# Mutating a minibinder against a Klosneuvirinae peptidyl-tRNA hydrolase

The surface covered by this 93-residue minibinder consisted of an acidic loop and an adjoining helix, where exposed hydrophobic side chains lay among charged ones. It belonged to a peptidyl-tRNA hydrolase from unclassified Klosneuvirinae.

Target: METKKEDNIVMYIILNSDLSMTKGKCVSQACHVVQLITEKILRSGYESDHIPEEYIIYKKWSLCPTKIVLKATTEQLIRLSKMDGASEMIDDGQTQVHPDSLTCVGFAPSNKLYDIMKDFKLL

Starting binder: SEAKRAMERALENFRRVLEEAQKKGKRMTKADKKKLNKAILRAFDLLVDNINDPGFIDRLVALVEEYARAPADKVLPVAQEVYDLMEEGVNAQ

Structure prediction before any mutation:
């Protein structure tokens, strides 16, 4: 990986490697988290009396919306889910996973996460 | 073009709101700031969606970020800079 982190606005999506999810389940969980991120950012523009920086970066990112999909353990995902800009997908356990499983964490588009994310493996 | 006319209308609205805010200066209320922010965001959205000039968009994003972080005494000067850059971009279309 290159170390030019300031120029790369990326949406990071991290799947739980401790769960036995099929490819289809992983894709649906990632799509859910992208939907949650997008809804939160777009709503922030309507509900704020200031210009949210997250919205500005989102608009630039949307011109070339690069995503990187990684994997992490449950413990790692719990820590990631507490960071600013994180959205988490909690599955109710209808298929493949136990109830209230943390299946996926995704982050709003950012150019500041490379140093954190570079150590996680691609899915 | 319809896109250029939409950008021009949003920029004209921003100009009017900015002039009103400049008349108030330090007397700007939270509601006045919100009105200014909405005018900037509307123009920003249209320009980002319609101006195919990555160098210009990079400059616009950086300046709007500066505006978002501006201290109270810099809000109006930076808003003027945002307007001037947007006008440059729209006129180049």
């Amino acid at each position: 990986m290159e170390t030019k982190k300031e120029d790369n606005i990326v949406m990071y999506i991290i799947l739980n490697s401790d769960l036995s999810m099929t490819k289809g389940k992983c894709v649906s969980q990632a799509c859910h988290v992208v939907q949650l991120i997008t809804e939160k950012i777009l709503r922030s523009g309507y509900e704020s009396d200031h210009i949210p920086e997250e919205y500005i970066i989102y608009k630039k990112w949307s011109l070339c919306p690069t995503k990187i999909v990684l994997k992490a353990t449950t413990e790692q995902l719990i820590r990631l889910s507490k960071m600013d800009g994180a959205s988490e997908m909690i599955d109710d356990g209808q298929t493949q996973v136990h109830p209230d499983s943390l299946t996926c964490v995704g982050f709003a588009p950012s150019n500041k996460l490379y140093d954190i994310m570079k150590d996680f493996k691609l899915l | 073009s319809e896109a250029k006319r939409a950008m021009e209308r949003a920029l004209e609205n921003f100009r009017r709101v900015l002039e009103e805010a400049q008349k108030k200066g330090k007397r700007m209320t939270k509601a006045d700031k919100k009105k200014l922010n909405k005018a900037i965001l509307r123009a920003f959205d249209l320009l980002v969606d319609n101006i195919n000039d990555p160098g210009f968009i990079d400059r616009l994003v950086a300046l709007v970020e500066e505006y978002a972080r501006a201290p109270a005494d810099k809000v109006l000067p930076v808003a003027q800079e945002v307007y001037d850059l947007m006008e440059e971009g729209v006129n180049a279309q």

All structures and outcomes here were computed, so they are plausible predictions that await experimental checking. Each round mutated the template, meaning the best binder so far, which faced the target with helices 2 and 3.

## Round 1: N37S+L41D+R69L

N37S+L41D+R69L came out far behind the starting design in the prediction, with no reliable placement. Binder Leu41 had rested against target Ile51 and Tyr55, so burying a charge there may have been costly.

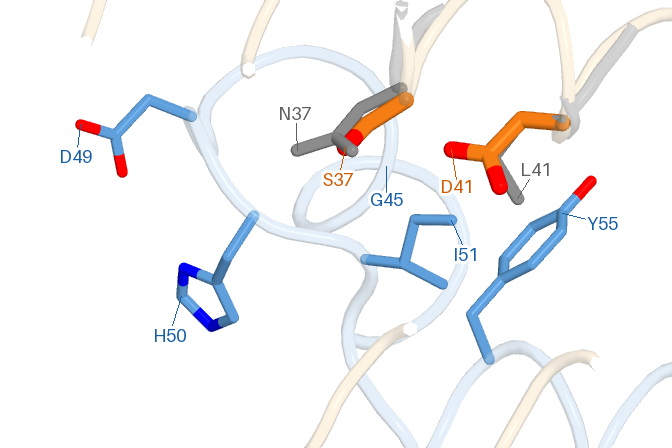
N37S and L41D overlaid on the earlier pose near target Asp49, Ile51 and Tyr55, with old side chains gray, new ones orange and target residues blue. Each close-up shows one of several predicted models, with close polar atoms joined by dashes; a bond that most other predictions lack is treated as absent in the text.

## Round 2: K33Y+N37V+V48W

K33Y+N37V+V48W roughly tied with the template and was not kept. On helix 2, Tyr33 reached target Asp49, while Val37 traded a backbone hydrogen bond for broader loop packing. Trp48 still touched target Lys59 and Leu63. Salt bridges shifted at target Lys59 and vanished at Lys60, perhaps cancelling any gain.

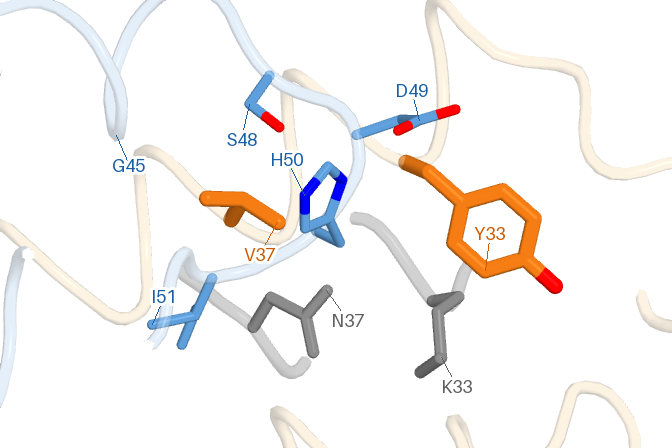
N37V and K33Y beside target Asp49, His50 and Ile51.

## Round 3: K33H+D45M+I57R

In silico, K33H+D45M+I57R underperformed badly. Methionine could not reproduce the hydrogen bond from binder Asp45 to target Tyr55, but without a trustworthy complex the cause stayed uncertain.

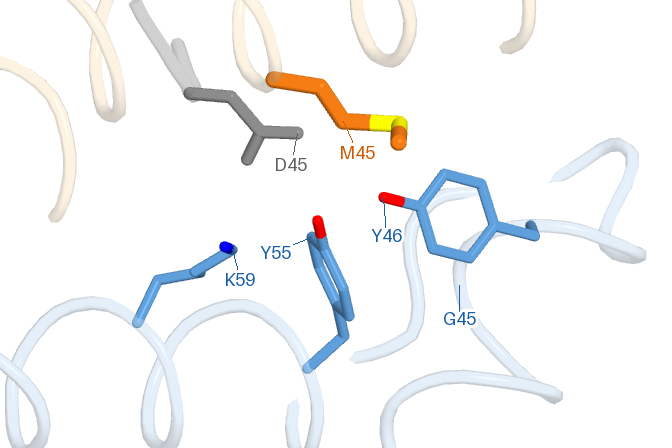
D45M near target Tyr55 and Lys59.

## Round 4: D45E+V61L+E65I

The prediction put D45E+V61L+E65I behind. Binder Glu45 kept the hydrogen bond to target Tyr55 but left Lys59. On helix 3, Leu61 retained its partners, whereas Ile65 moved from target Ile56 to Ile57. Poorer coverage of that target helix's central residues may have mattered.

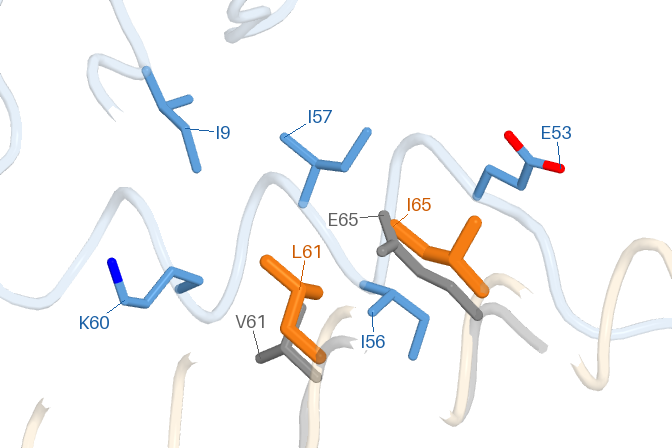
V61L and E65I by target Ile56, Ile57 and Lys60.

## Round 5: D45Y+A68R+R69P

D45Y+A68R+R69P fell far behind in the prediction and could not be placed with confidence. Arginine may have crowded target Ile51, where the binder's small Ala68 had fitted. Proline removed the charge that paired with target Glu53 and could have distorted helix 3.

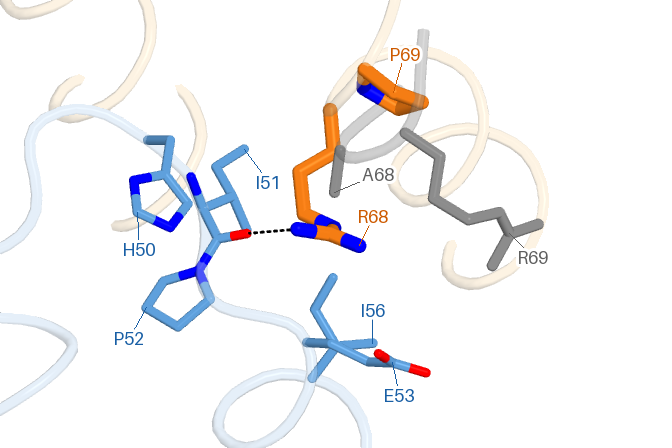
A68R and R69P near target Ile51 and Glu53.

## Round 6: K30R+K33R+E65Q

K30R+K33R+E65Q outperformed the starting design in silico and became the template. Binder Arg30 preserved the salt bridge to target Asp49, Arg33 grazed target His50, and Gln65 still lay against target Ile56. These similar contacts did not explain the gain, though removing a negative charge near target Glu53 could have helped.

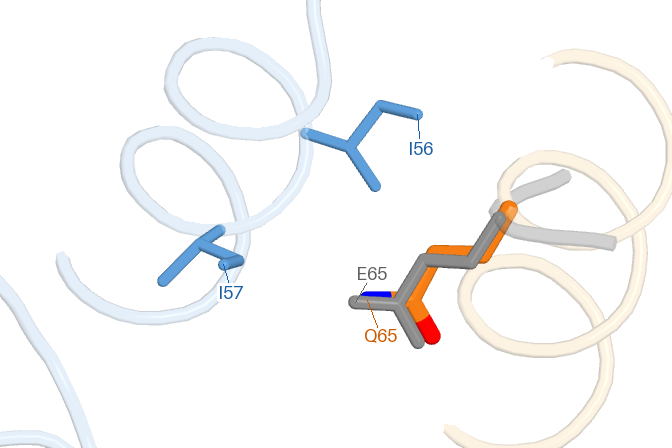
E65Q beside target Ile56 and Ile57.

## Round 7: R33H+N37Q+R69H

Against the new template, R33H+N37Q+R69H came out far behind in the prediction. Binder Gln37 hydrogen-bonded to the backbone of target Asp49 and His50, but His33 made no lasting contact and His69 lost the salt bridge to target Glu53. Extra hydrogen bonding apparently could not compensate.

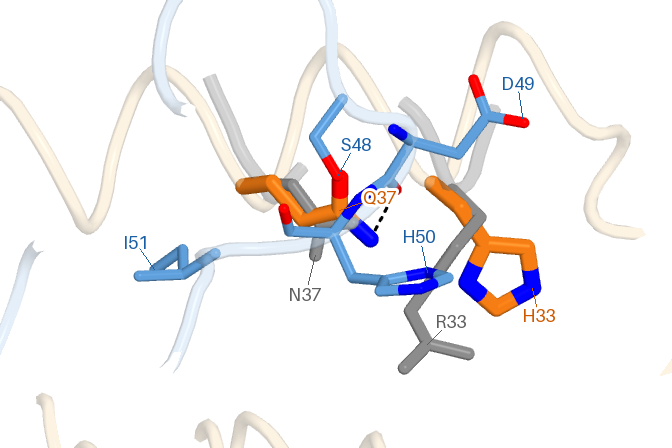
N37Q and R33H by target Asp49 and His50.

## Round 8: N37R+D49Y+R69K

N37R+D49Y+R69K underperformed heavily in silico, leaving no dependable pose. The binder's own Asp49 had formed a salt bridge with target Lys59, which tyrosine could not replace, and binder Arg37 may have been too long to fit against the loop.

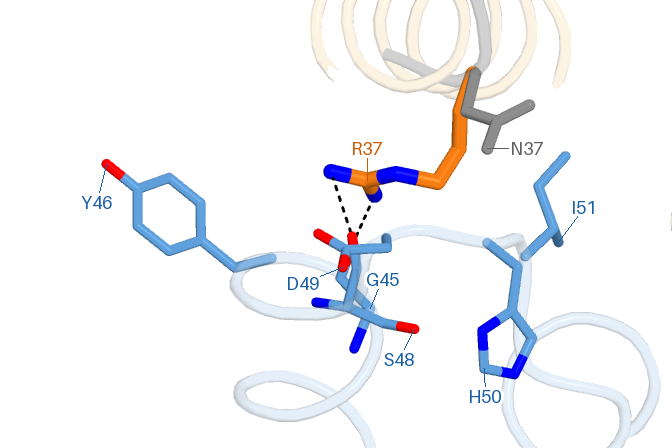
N37R near target Asp49, His50 and Ile51.

## Round 9: R33Y+V48Q+D58W

R33Y+V48Q+D58W also landed far behind in the prediction, its placement unresolved. Binder Val48 had offered a nonpolar surface to target Leu63, and Asp58 had paired with target Lys60. Losing either match could have hurt.

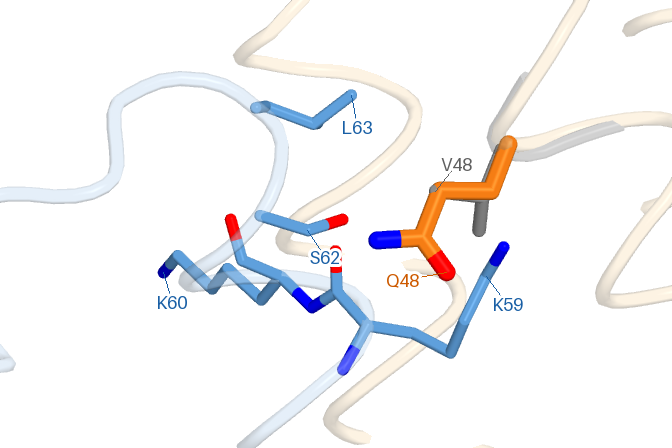
V48Q superimposed on the earlier pose near target Lys59 and Leu63.

## Round 10: E20K+N37V+Q65L

E20K+N37V+Q65L came out ahead in the prediction, and all three mutations were carried forward. Binder Val37 gave up the backbone hydrogen bond and nestled against target Asp49, His50 and Ile51. Leu65 covered target Glu53 as well as Ile56, while Lys20, on helix 1, stayed off the interface. Better nonpolar packing was a plausible cause, but N37V had also featured in the round 2 tie and could not take sole credit.

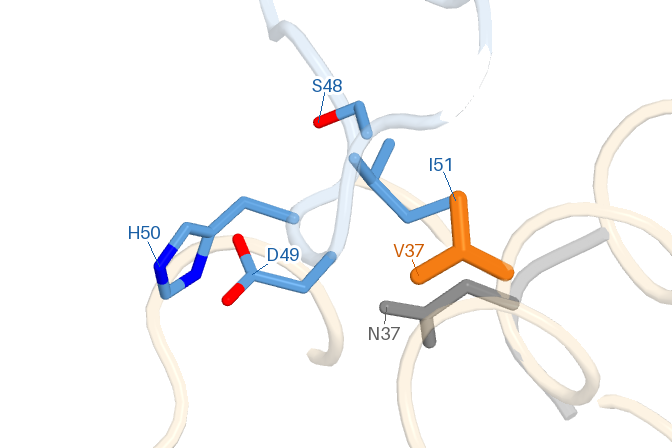
N37V beside target Asp49, His50 and Ile51.

## Round 11: K34A+V37A+R69K

K34A+V37A+R69K underperformed this template in silico. Binder Ala34 no longer reached target Glu47 or Ser48, Ala37 lost target Asp49, and Lys69 touched target Glu53 without a salt bridge. The shorter side chains seemed to lack the necessary reach.

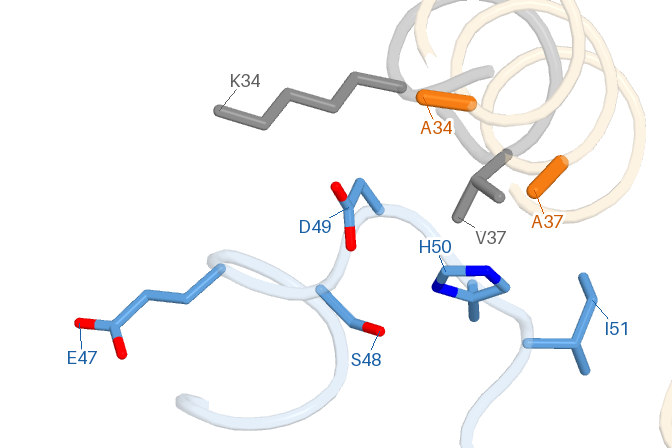
V37A and K34A along the target loop from Glu47 to Ile51.

## Round 12: R33M+F44A+L65F

With R33M+F44A+L65F, the design dropped far behind in the prediction, and no convincing complex emerged. Binder Phe44 had spanned target Ile56 and Lys59, so alanine probably left a gap, while a ring at binder position 65 may have crowded the same area.

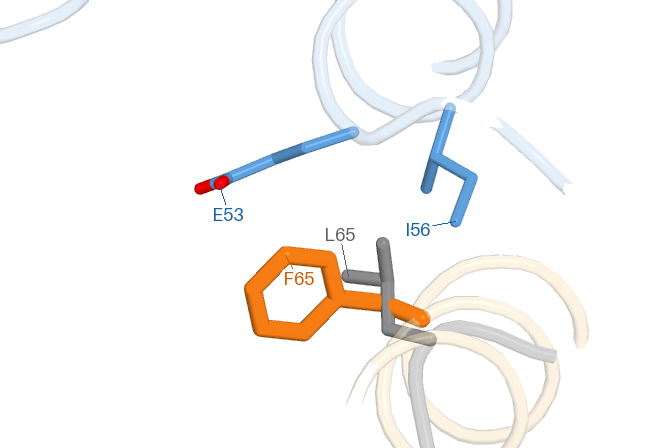
L65F near target Glu53 and Ile56.

## Round 13: R30K+R33K+V37S

The prediction placed R30K+R33K+V37S behind. Both binder arginines had touched target Asp49, whereas neither lysine held a steady contact, and Ser37 retained only target His50. Net charge was unchanged, suggesting that side-chain shape and packing mattered along this loop.

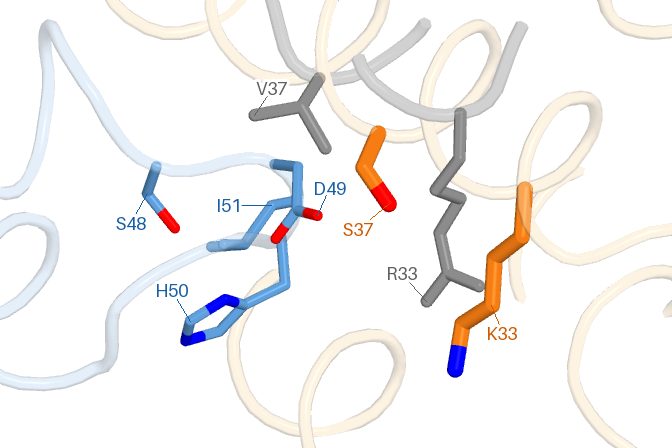
V37S and R33K by target Asp49, His50 and Ile51.

## Round 14: F44W+D58Y+L65Y

F44W+D58Y+L65Y underperformed by a wide margin in silico, and its docking was uncertain. Larger rings may have overfilled the space around target Ile56, and replacing binder Asp58 removed the charged partner of target Lys60.

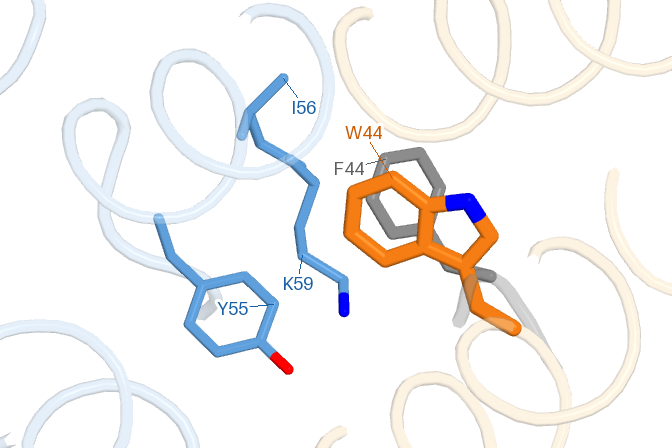
F44W near target Tyr55, Ile56 and Lys59.

## Round 15: L41F+F44M+R69F

L41F+F44M+R69F came out far behind in the prediction. It altered the binder's packing residues over target Ile51, Tyr55 and Ile56 and removed the charge facing Glu53. With no credible pose, these possible causes could not be separated.

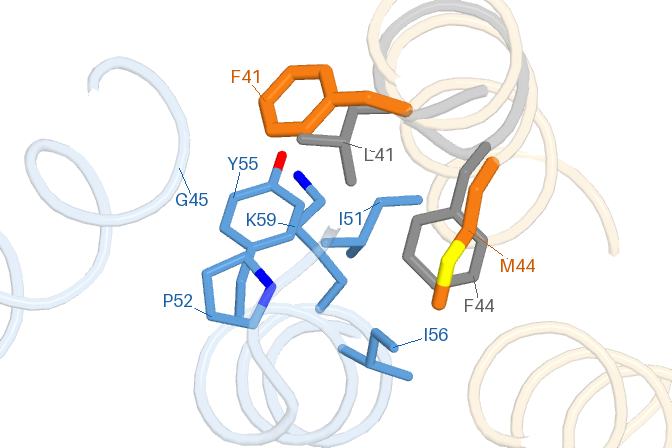
L41F and F44M by target Ile51, Tyr55, Ile56 and Lys59.

## Round 16: R30E+I40L+R69H

In silico, R30E+I40L+R69H underperformed the template. Binder Glu30 put a like charge beside target Asp49, Leu40 only brushed target Ile51, and His69 formed a hydrogen bond to target Glu53 in place of the salt bridge. Poorer charge pairing probably contributed.

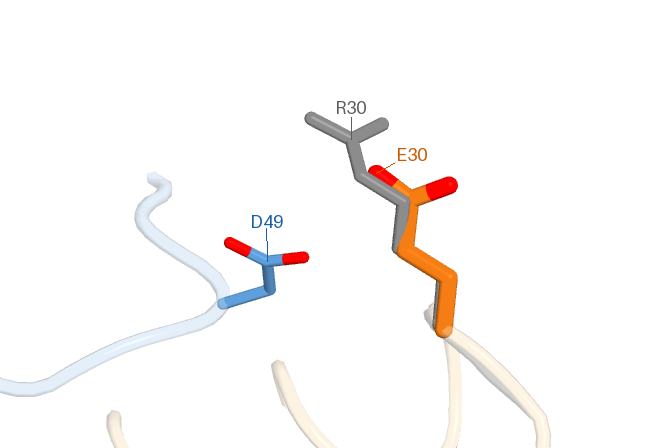
R30E beside target Asp49.

## The best design: E20K+K30R+K33R+N37V+E65L

The round 10 template was best overall, finishing far ahead of the start in the prediction with a confidently modelled interface.

Final binder: SEAKRAMERALENFRRVLEKAQKKGKRMTRADRKKLVKAILRAFDLLVDNINDPGFIDRLVALVLEYARAPADKVLPVAQEVYDLMEEGVNAQ

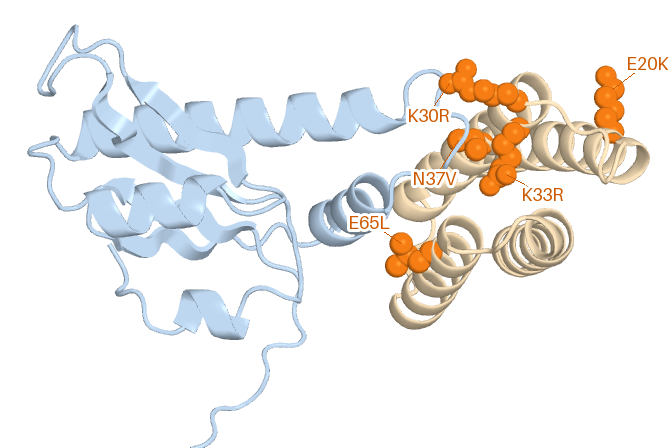
The whole final complex, with the target pale blue, the binder pale orange and side chains that differ from the start as orange spheres.

Because mutations always came in groups, the preferences of individual positions remained inferences. The predictions favored a closely fitted nonpolar center over target Ile51, Tyr55 and Ile56, supplied by binder Val37, Ile40, Leu41 and Phe44 on helix 2 and Val61, Val64, Leu65, Tyr67 and Ala68 on helix 3. Binder Val48 extended it to target Leu63.

Around that center, they favored long, positive side chains at binder positions 30, 33 and 34 against the acidic loop, and arginine at 69 facing target Glu53. Binder Asp49 and Asp58 matched target Lys59 and Lys60, while binder Asp45 hydrogen-bonded to target Tyr55.

The changes to avoid, by these predictions, were new charges or larger rings in the center, trimming the side chains that covered the loop, and placing an acid next to target Asp49. Every variant that replaced binder Leu41, Phe44, Asp45 or Arg69 came out behind, even when the substitution was conservative.